Antibody Fv substitutions against bacterial RaiA

The starting design was an antibody Fv whose heavy and light chain loops sat against a mostly helical face of RaiA, a bacterial ribosome-associated translation inhibitor. All structures here were modeled, so every effect on binding is a prediction and not a measurement.

Target sequence: MMTHAITGKNIDLGPTFHQYIETELIKLKEKYHLKDIDAHVIFEKAPHHKFHMHIIFPINKTHILKAHSEHSEAYQSAHDAFTQMGRNIQRYKRRLHDHHKHHDNHKFPRKDQTLSA

Starting design: VH: QVQLVQSGAEVKKPGSSVKVSCKASGGSLNNFGIGWVRQAPGQGLEWVGSVNLRPDSINYARKFQGRVTITADKSSNIAYMELTSLRFEDTAVYYCARAVMPGINLNLGGPGTIMDVWGQGTTVTVSS VL: QSALTQPPSASGSPGQSVTISCTGTYNDIGKYPVFSWYQQHAGKVPKLMIFEDSKRPSGVPDRFSGSKSGNTASLTVSGLQAEDEADYYCSSFDFLKGRWVFGGGTKLTVL

Structure prediction before any mutation:
Amino acid sequence: MMTHAITGKNIDLGPTFHQYIETELIKLKEKYHLKDIDAHVIFEKAPHHKFHMHIIFPINKTHILKAHSEHSEAYQSAHDAFTQMGRNIQRYKRRLHDHHKHHDNHKFPRKDQTLSA
Amino acid sequence: QVQLVQSGAEVKKPGSSVKVSCKASGGSLNNFGIGWVRQAPGQGLEWVGSVNLRPDSINYARKFQGRVTITADKSSNIAYMELTSLRFEDTAVYYCARAVMPGINLNLGGPGTIMDVWGQGTTVTVSS
Amino acid sequence: QSALTQPPSASGSPGQSVTISCTGTYNDIGKYPVFSWYQQHAGKVPKLMIFEDSKRPSGVPDRFSGSKSGNTASLTVSGLQAEDEADYYCSSFDFLKGRWVFGGGTKLTVL
């Protein structure tokens, strides 16, 4: 089910920017092998030529990841928000991997390339 | 008003290369991308490749991968398309076009999705 | 073999309306495609007529209209005039692959 929740606040996004956001969400899900994630993206035109993006990403039933950006250029704001969300997902996945290594007294090995589901 | 002026017609032998230029005026290649589209005699429009504003975003049609190189010299405001190992089937008019993102403030960068300004075309003829 | 399918020809008499279709598949144009239309008179460069499915650039007459249903875009030319005789191409951009897709074109003849 691909019910998107992409909302413009004080701005009409238009179908092209909407499609861009959908594509960026698909890329995140593919990169981290996630599925059945219904993200909510709010893109806002704010005073003084600023653009805000908020991404709400319910990564599972009990955890919601959030990202926020601000930039004077619309696409840079979107890029920054999706970059931050990628970092948040990576950090969350790394935490789950570390919890599965209860008996290892060494520093955890770096395995960010293998944190896929 | 952005205008795109392309280099002149070329006659080439099979196996050689051609480099077509596209000079922008009335706007900067820092602010929009360039798409390359060709049209063989009596045929439709065929995308060759493009360079977009977001740094180093260059894409080629699968058909031309390995034979085409697209570049942009932002200091001279000229984009280039080079096609190597030319074949008779490469005979076409080659167009450059300004690629822009419609909607939110068109001049704020981003990947171009429409071609709103076209160059005059460069005829490339490949013959023995 | 175009990823966007158009009829190769269409025709109408002056004053009539003609609709040109353009259909793609999910694999070629994604789930939420956005379409543009280009007009090309013989021997001339292409001209953008419709973008974002239904929007007209400045200077394009309102007798040119676009619409979309799912993976199918339509260009309607109402009040057909002799000068509308041209080739018409639909196009879409695939954000996942960073690629442009053009239809094969439709030759519109004014009878």

Binder residues carry the prefix H: or L: and are numbered sequentially along each chain, not by an antibody scheme. Residues without a prefix belong to the target.

The light chain lay along the helix that begins at Pro15. L:Glu52 hydrogen bonded to the backbone and side chain of Thr16, while L:Tyr32 and L:Val34 met Gln19. L:Phe95 covered Thr16, Gln19, Tyr20 and Thr23, and L:Leu96 continued on to Lys27. From CDR-H3, H:Met101, H:Pro102 and H:Thr113 gathered around Thr16, H:Pro111 rested on Tyr75, and H:Ile104 reached the strand residue Phe51. This design served as the current lead at the outset.

The mutant with H:R54S and L:F95S ranked far lower than the current lead. In CDR-H2, H:Arg54 had only grazed Gln76, and serine was similarly peripheral. In CDR-L3, L:Ser95 kept Thr23 but gave up Thr16, Gln19 and Tyr20. New contacts from L:Ile29 to Gln19 and Ile26 did not compensate. Losing the ring's broad coverage of the helix was the likelier cause.

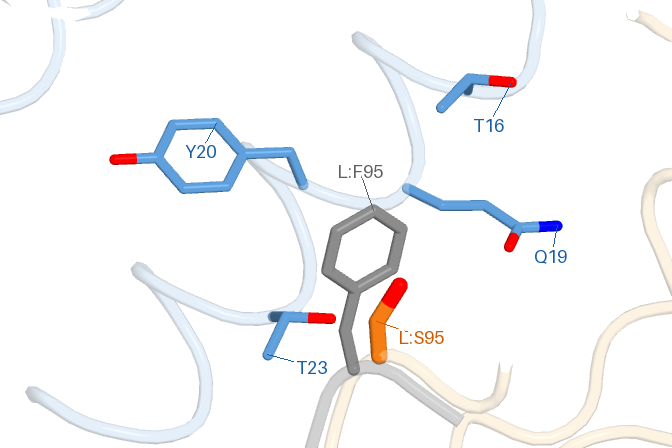
L:F95S beside target Thr16, Gln19, Tyr20 and Thr23, with the old side chain in gray, the new one in orange and target residues in blue. Throughout, dashed lines are the polar contacts of just the one model drawn; the text follows the consensus of the predictions, so the two can differ.

With L:F95R and L:L96M, predicted affinity was lower. L:Arg95 still lay against Tyr20 and Thr23 but missed Thr16 and Gln19, while L:Met96 kept the leucine's contacts and added Ile26. Arginine's long stem may have replaced part of the ring's surface without matching its flat shape.

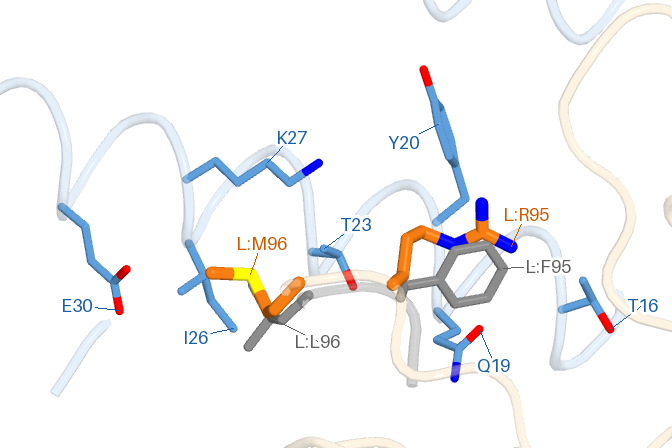
L:F95R and L:L96M with target Thr16, Gln19, Tyr20, Thr23, Ile26, Lys27 and Glu30.

Combining L:F93N with L:F95W gave a much lower rank. Position L:93 only brushed Gln19 with either side chain. L:Trp95 retained Gln19, Tyr20 and Thr23 and added a hydrogen bond to Gln19, but lost Thr16. These modest changes did not fully explain the drop. The larger ring may have fitted poorly, or L:Phe93 may have supported the loop.

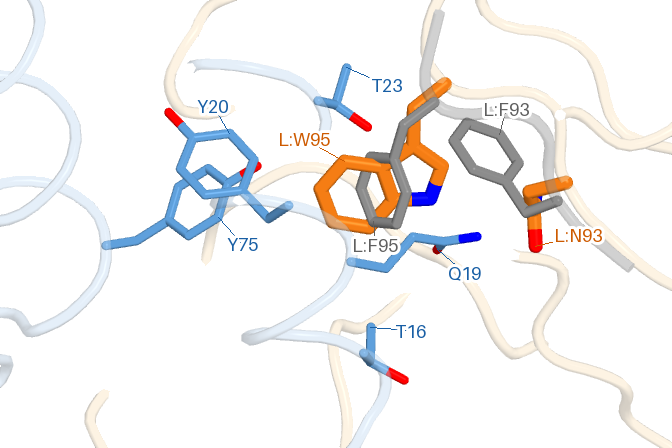
L:F95W and L:F93N with target Thr16, Gln19, Tyr20, Thr23 and Tyr75.

Predicted affinity for the L:E52L and L:F95I mutant was far lower, and the Fv could not be placed reliably on the target. Leucine in CDR-L2 could not make the glutamate's hydrogen bonds to Thr16, and isoleucine lacked the phenylalanine's flat face. Either loss could have mattered.

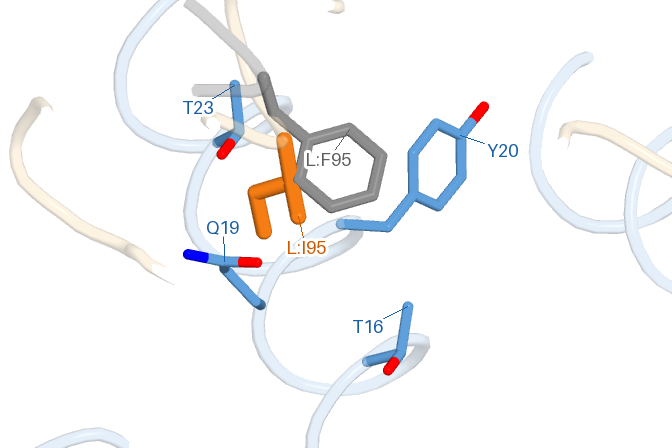
L:F95I near target Thr16, Gln19, Tyr20 and Thr23, with the mutant laid onto the earlier design's pose.

H:N105D together with L:D53N ranked about level with the current lead, which was kept. H:Asn105 had skimmed Phe51, and aspartate made no lasting contact. Position L:53 stayed at the fringe of Pro15. Neither original residue had much hold on the target, which probably explained why the charge changes mattered little.

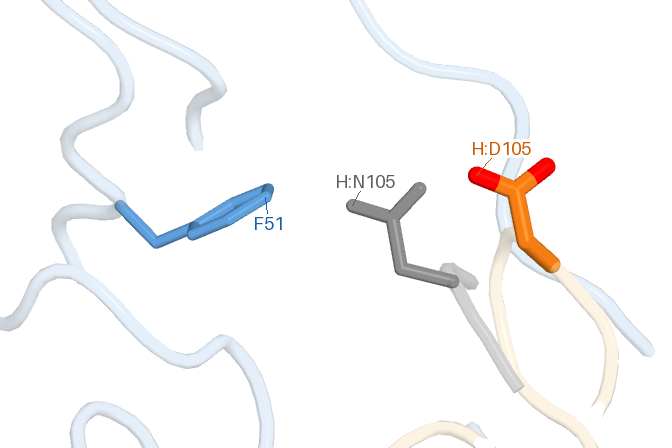
H:N105D beside target Phe51.

The substitutions H:L108S and L:L96R produced a higher predicted affinity. L:Leu96 had lain against Thr23 and Lys27. Arginine kept Thr23 and extended along the helix to form a salt bridge with Glu30. H:Leu108 had made no stable target contact, and serine just reached Tyr75. Elsewhere, H:Met101 and H:Pro111 gained Tyr20, and L:Asn27 hydrogen bonded to Gln19. The salt bridge was a plausible contributor, though the serine could also have helped CDR-H3 settle. Both substitutions were carried forward in the current lead.

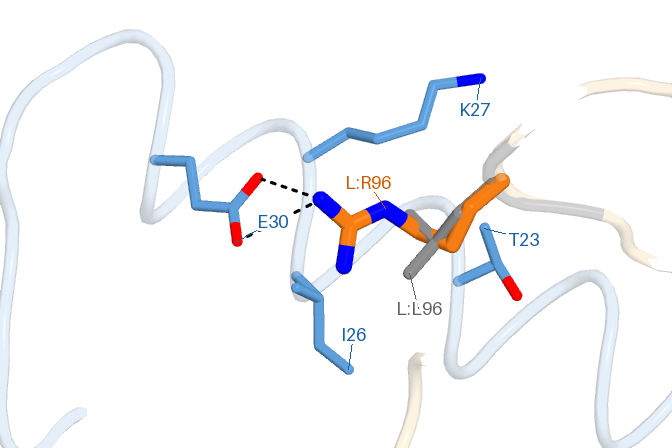
L:L96R with target Thr23, Ile26, Lys27 and Glu30.

A mutant pairing H:M101L with the reversion L:R96L ranked lower. H:Met101 had nestled against Phe17 and Tyr20, whereas the shorter, branched leucine only grazed Thr16. L:Leu96 recovered Lys27 but surrendered the salt bridge to Glu30. Both sites lost reach, and their shares of the decline could not be separated.

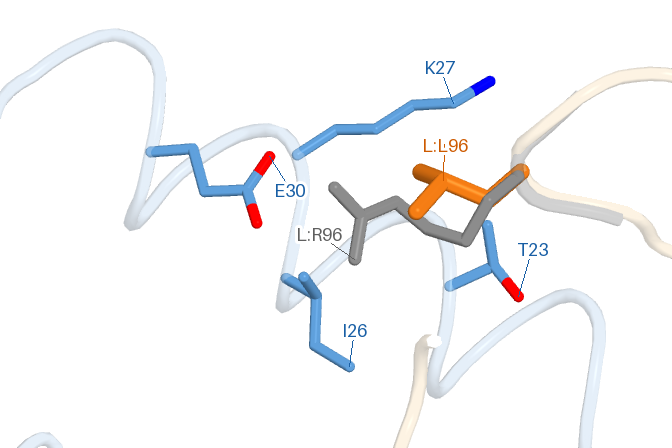
L:R96L with target Thr23, Ile26, Lys27 and Glu30.

When H:N105P was joined with L:W100F, the design ranked higher. H:Pro105 sat against Phe51, which asparagine had only skimmed, and neighboring H:Ile104 gained Tyr75. Proline offers a nonpolar ring to an aromatic partner and restricts the backbone, so it may have steadied this stretch of CDR-H3. Position L:100 had no persistent target contact before or after, so any effect there was presumably indirect. This mutant became the current lead, with both substitutions retained.

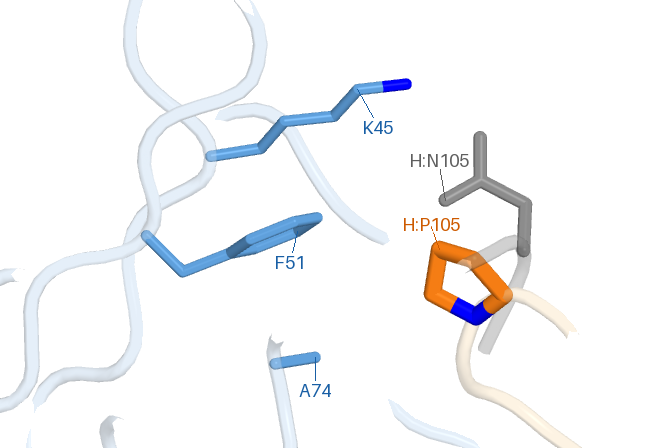
H:N105P with target Lys45, Phe51 and Ala74.

Predicted affinity was lower with H:M101N and H:I104V. H:Asn101 left Phe17 and Tyr20 and hydrogen bonded to Tyr75. H:Val104 kept Tyr75 but lost the isoleucine's contacts with Phe17 and Ala74. The Fv shifted, picking up contacts with His18, Glu73 and His79 while H:Pro102 and H:Thr113 left Thr16 and H:Pro105 left Phe51. The new contacts apparently did not repay the lost nonpolar fit around Phe17.

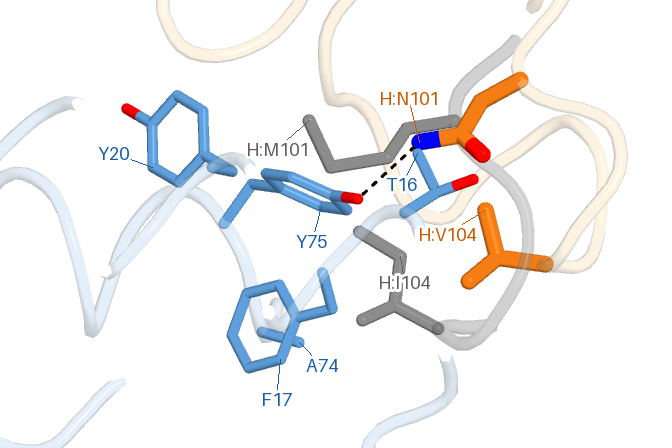
H:M101N and H:I104V with target Thr16, Phe17, Tyr20, Ala74 and Tyr75.

The H:I104V and H:P105D mutant ranked below the current lead. Here valine lay against Ile11, Phe51 and Ala74, abandoning Phe17 and Tyr75, and aspartate lost the proline's contact with Phe51. Aspartate had appeared harmless in place of asparagine, but this time it displaced a residue with a real contact, which may have added to any cost of the valine.

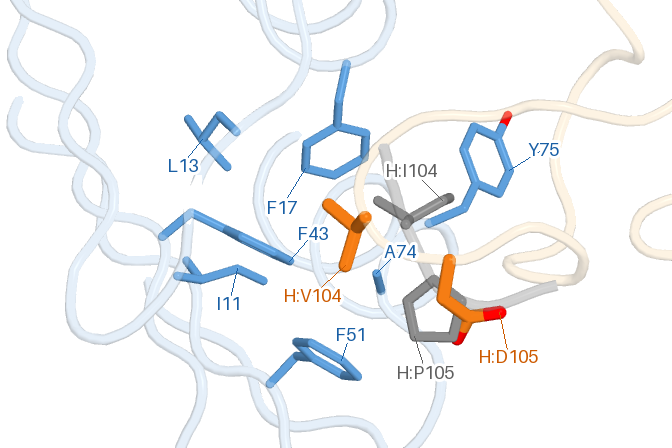
H:I104V and H:P105D with target Ile11, Leu13, Phe17, Phe43, Phe51, Ala74 and Tyr75.

H:G110R plus L:R96P ranked much lower. H:Arg110 made fuller contact with Tyr75 than glycine had, but L:Pro96 lost the Glu30 salt bridge and hardly reached Thr23 or Lys27. The current lead's salt bridge from H:Arg54 to Glu73 also disappeared, as did the contacts of H:Pro55 with Tyr75 and H:Met101 with Phe17. Removing a glycine and adding a proline could each have distorted a loop.

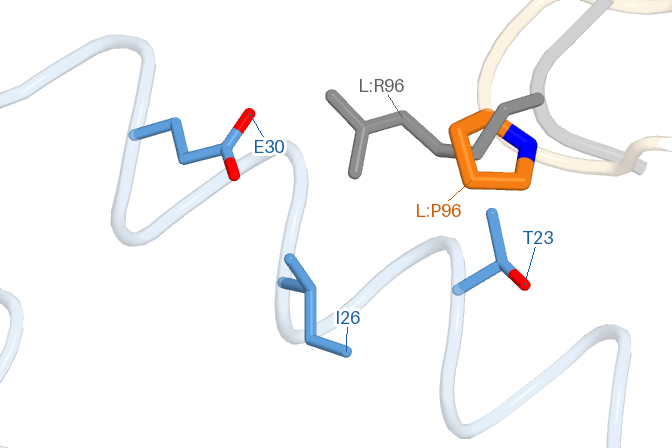
L:R96P with target Thr23, Ile26 and Glu30.

For H:N107Y with H:G110I, predicted affinity was far lower and no dependable binding arrangement emerged. The original residues had only light contact with Glu73 and Tyr75, respectively, so lost contacts explained little. Bulkier side chains may have crowded the interface, or the loop may have needed glycine's backbone freedom.

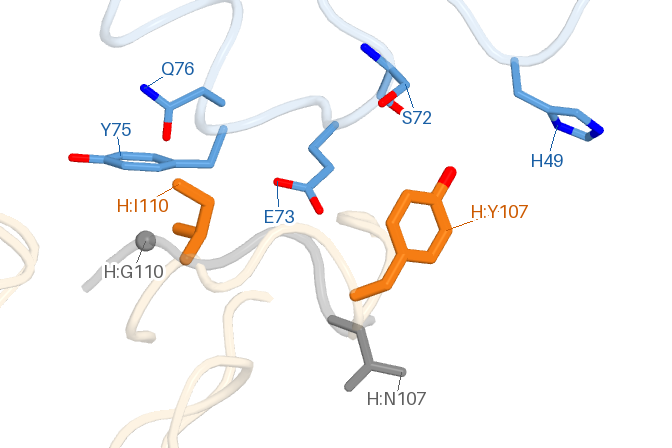
H:N107Y and H:G110I near target His49, Ser72, Glu73, Tyr75 and Gln76, with the mutant laid onto the earlier design's pose.

The mutant carrying H:N107L and H:P111S ranked far below the current lead. H:Pro111 had touched both Tyr20 and Tyr75, and serine held neither. The Fv moved, taking position H:107 from the edge of Glu73 to the edge of Lys9 and Ile42. H:Arg54 lost Glu73, H:Pro55 lost Tyr75 and H:Met101 lost Tyr20. This suggested that the proline helped seat the loop, although the leucine could have contributed to the shift.

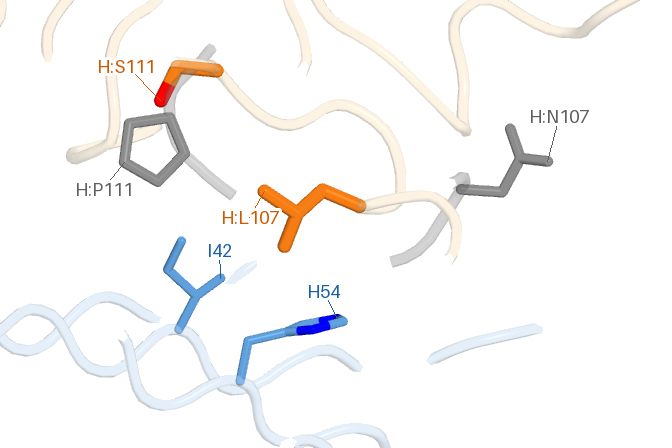
H:N107L and H:P111S with target Ile42 and His54, with the old binder laid onto the new pose.

With H:P102N and H:I104V, predicted affinity was much lower. Asparagine replaced the proline's nonpolar contact with Thr16 by a hydrogen bond, while valine made no stable target contact. In the shifted complex, H:Pro105 left Phe51, and L:Asn27 and L:Ile29 left Gln19. Gains by H:Pro55 at His79 and L:Tyr32 at Gln19 did not offset this. A looser CDR-H3 was one possible explanation.

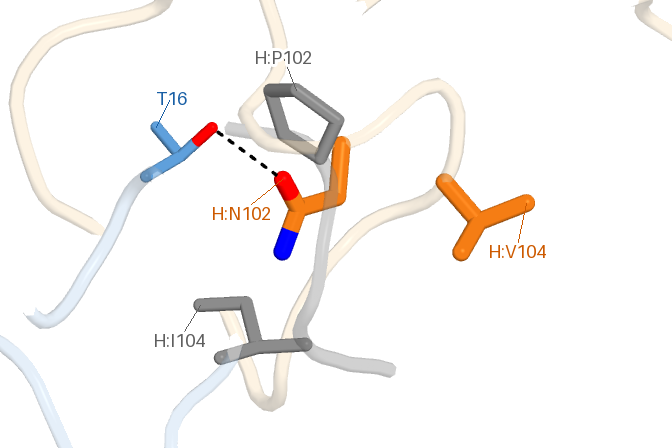
H:I104V and H:P102N near target Thr16, with the old binder laid onto the new pose.

The pair L:E52H and L:F95Q ranked far lower, and its position on the target was uncertain. Histidine probably could not reproduce the carboxylate's hold on Thr16 at the start of the helix, where exposed backbone amides suit an acidic partner. Glutamine also removed the aromatic cover over Gln19, Tyr20 and Thr23.

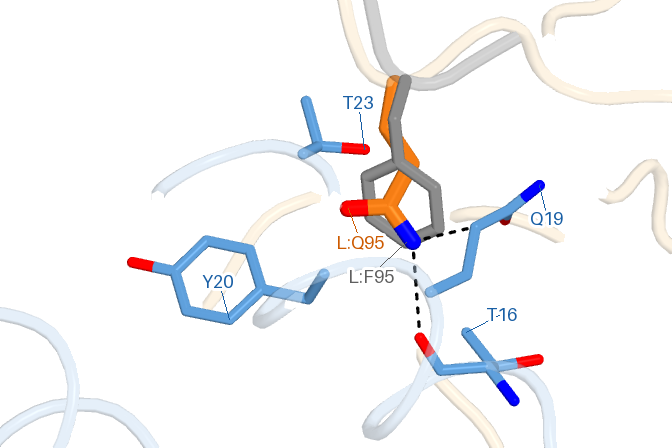
L:F95Q beside target Thr16, Gln19, Tyr20 and Thr23.

The best design overall carried H:N105P, H:L108S, L:L96R and L:W100F. It ranked far higher than the starting design, and its modeled interface was moderately confident.

Final design: VH: QVQLVQSGAEVKKPGSSVKVSCKASGGSLNNFGIGWVRQAPGQGLEWVGSVNLRPDSINYARKFQGRVTITADKSSNIAYMELTSLRFEDTAVYYCARAVMPGIPLNSGGPGTIMDVWGQGTTVTVSS VL: QSALTQPPSASGSPGQSVTISCTGTYNDIGKYPVFSWYQQHAGKVPKLMIFEDSKRPSGVPDRFSGSKSGNTASLTVSGLQAEDEADYYCSSFDFRKGRFVFGGGTKLTVL

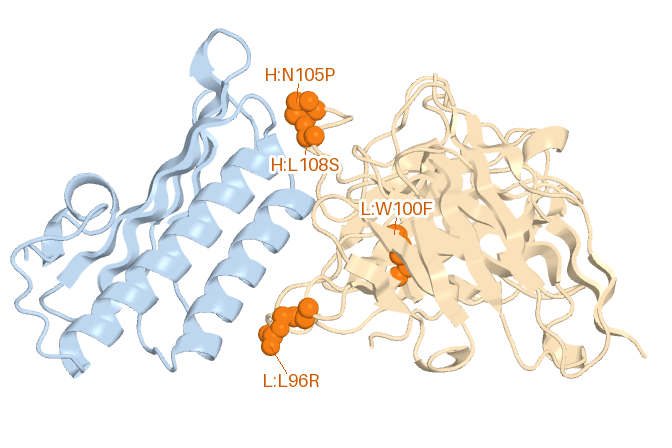
The whole final complex, with the target in pale blue, the binder in pale orange and side chains that differ from the start as orange spheres.

Because the substitutions came in pairs, preferences at single positions remained inferences. Along the helix from Pro15 to Glu30, the predictions favored a carboxylate at L:52 for Thr16, phenylalanine at L:95 across Thr16, Gln19, Tyr20 and Thr23, and a long basic side chain at L:96 for Glu30. Salt bridges from L:Lys31 to Glu22 and H:Arg54 to Glu73 completed the modeled interface, along with CDR-L1 hydrogen bonds to Gln19.

Around Phe17, Tyr20, Phe51 and Tyr75, the predictions favored nonpolar side chains from CDR-H3: methionine at H:101, isoleucine at H:104, and prolines at H:105 and H:111, with H:Pro102 against Thr16. They argued against replacing L:Glu52 or L:Phe95, shortening H:Ile104, adding bulk at H:107 or H:110, and trading close nonpolar contacts for an isolated hydrogen bond.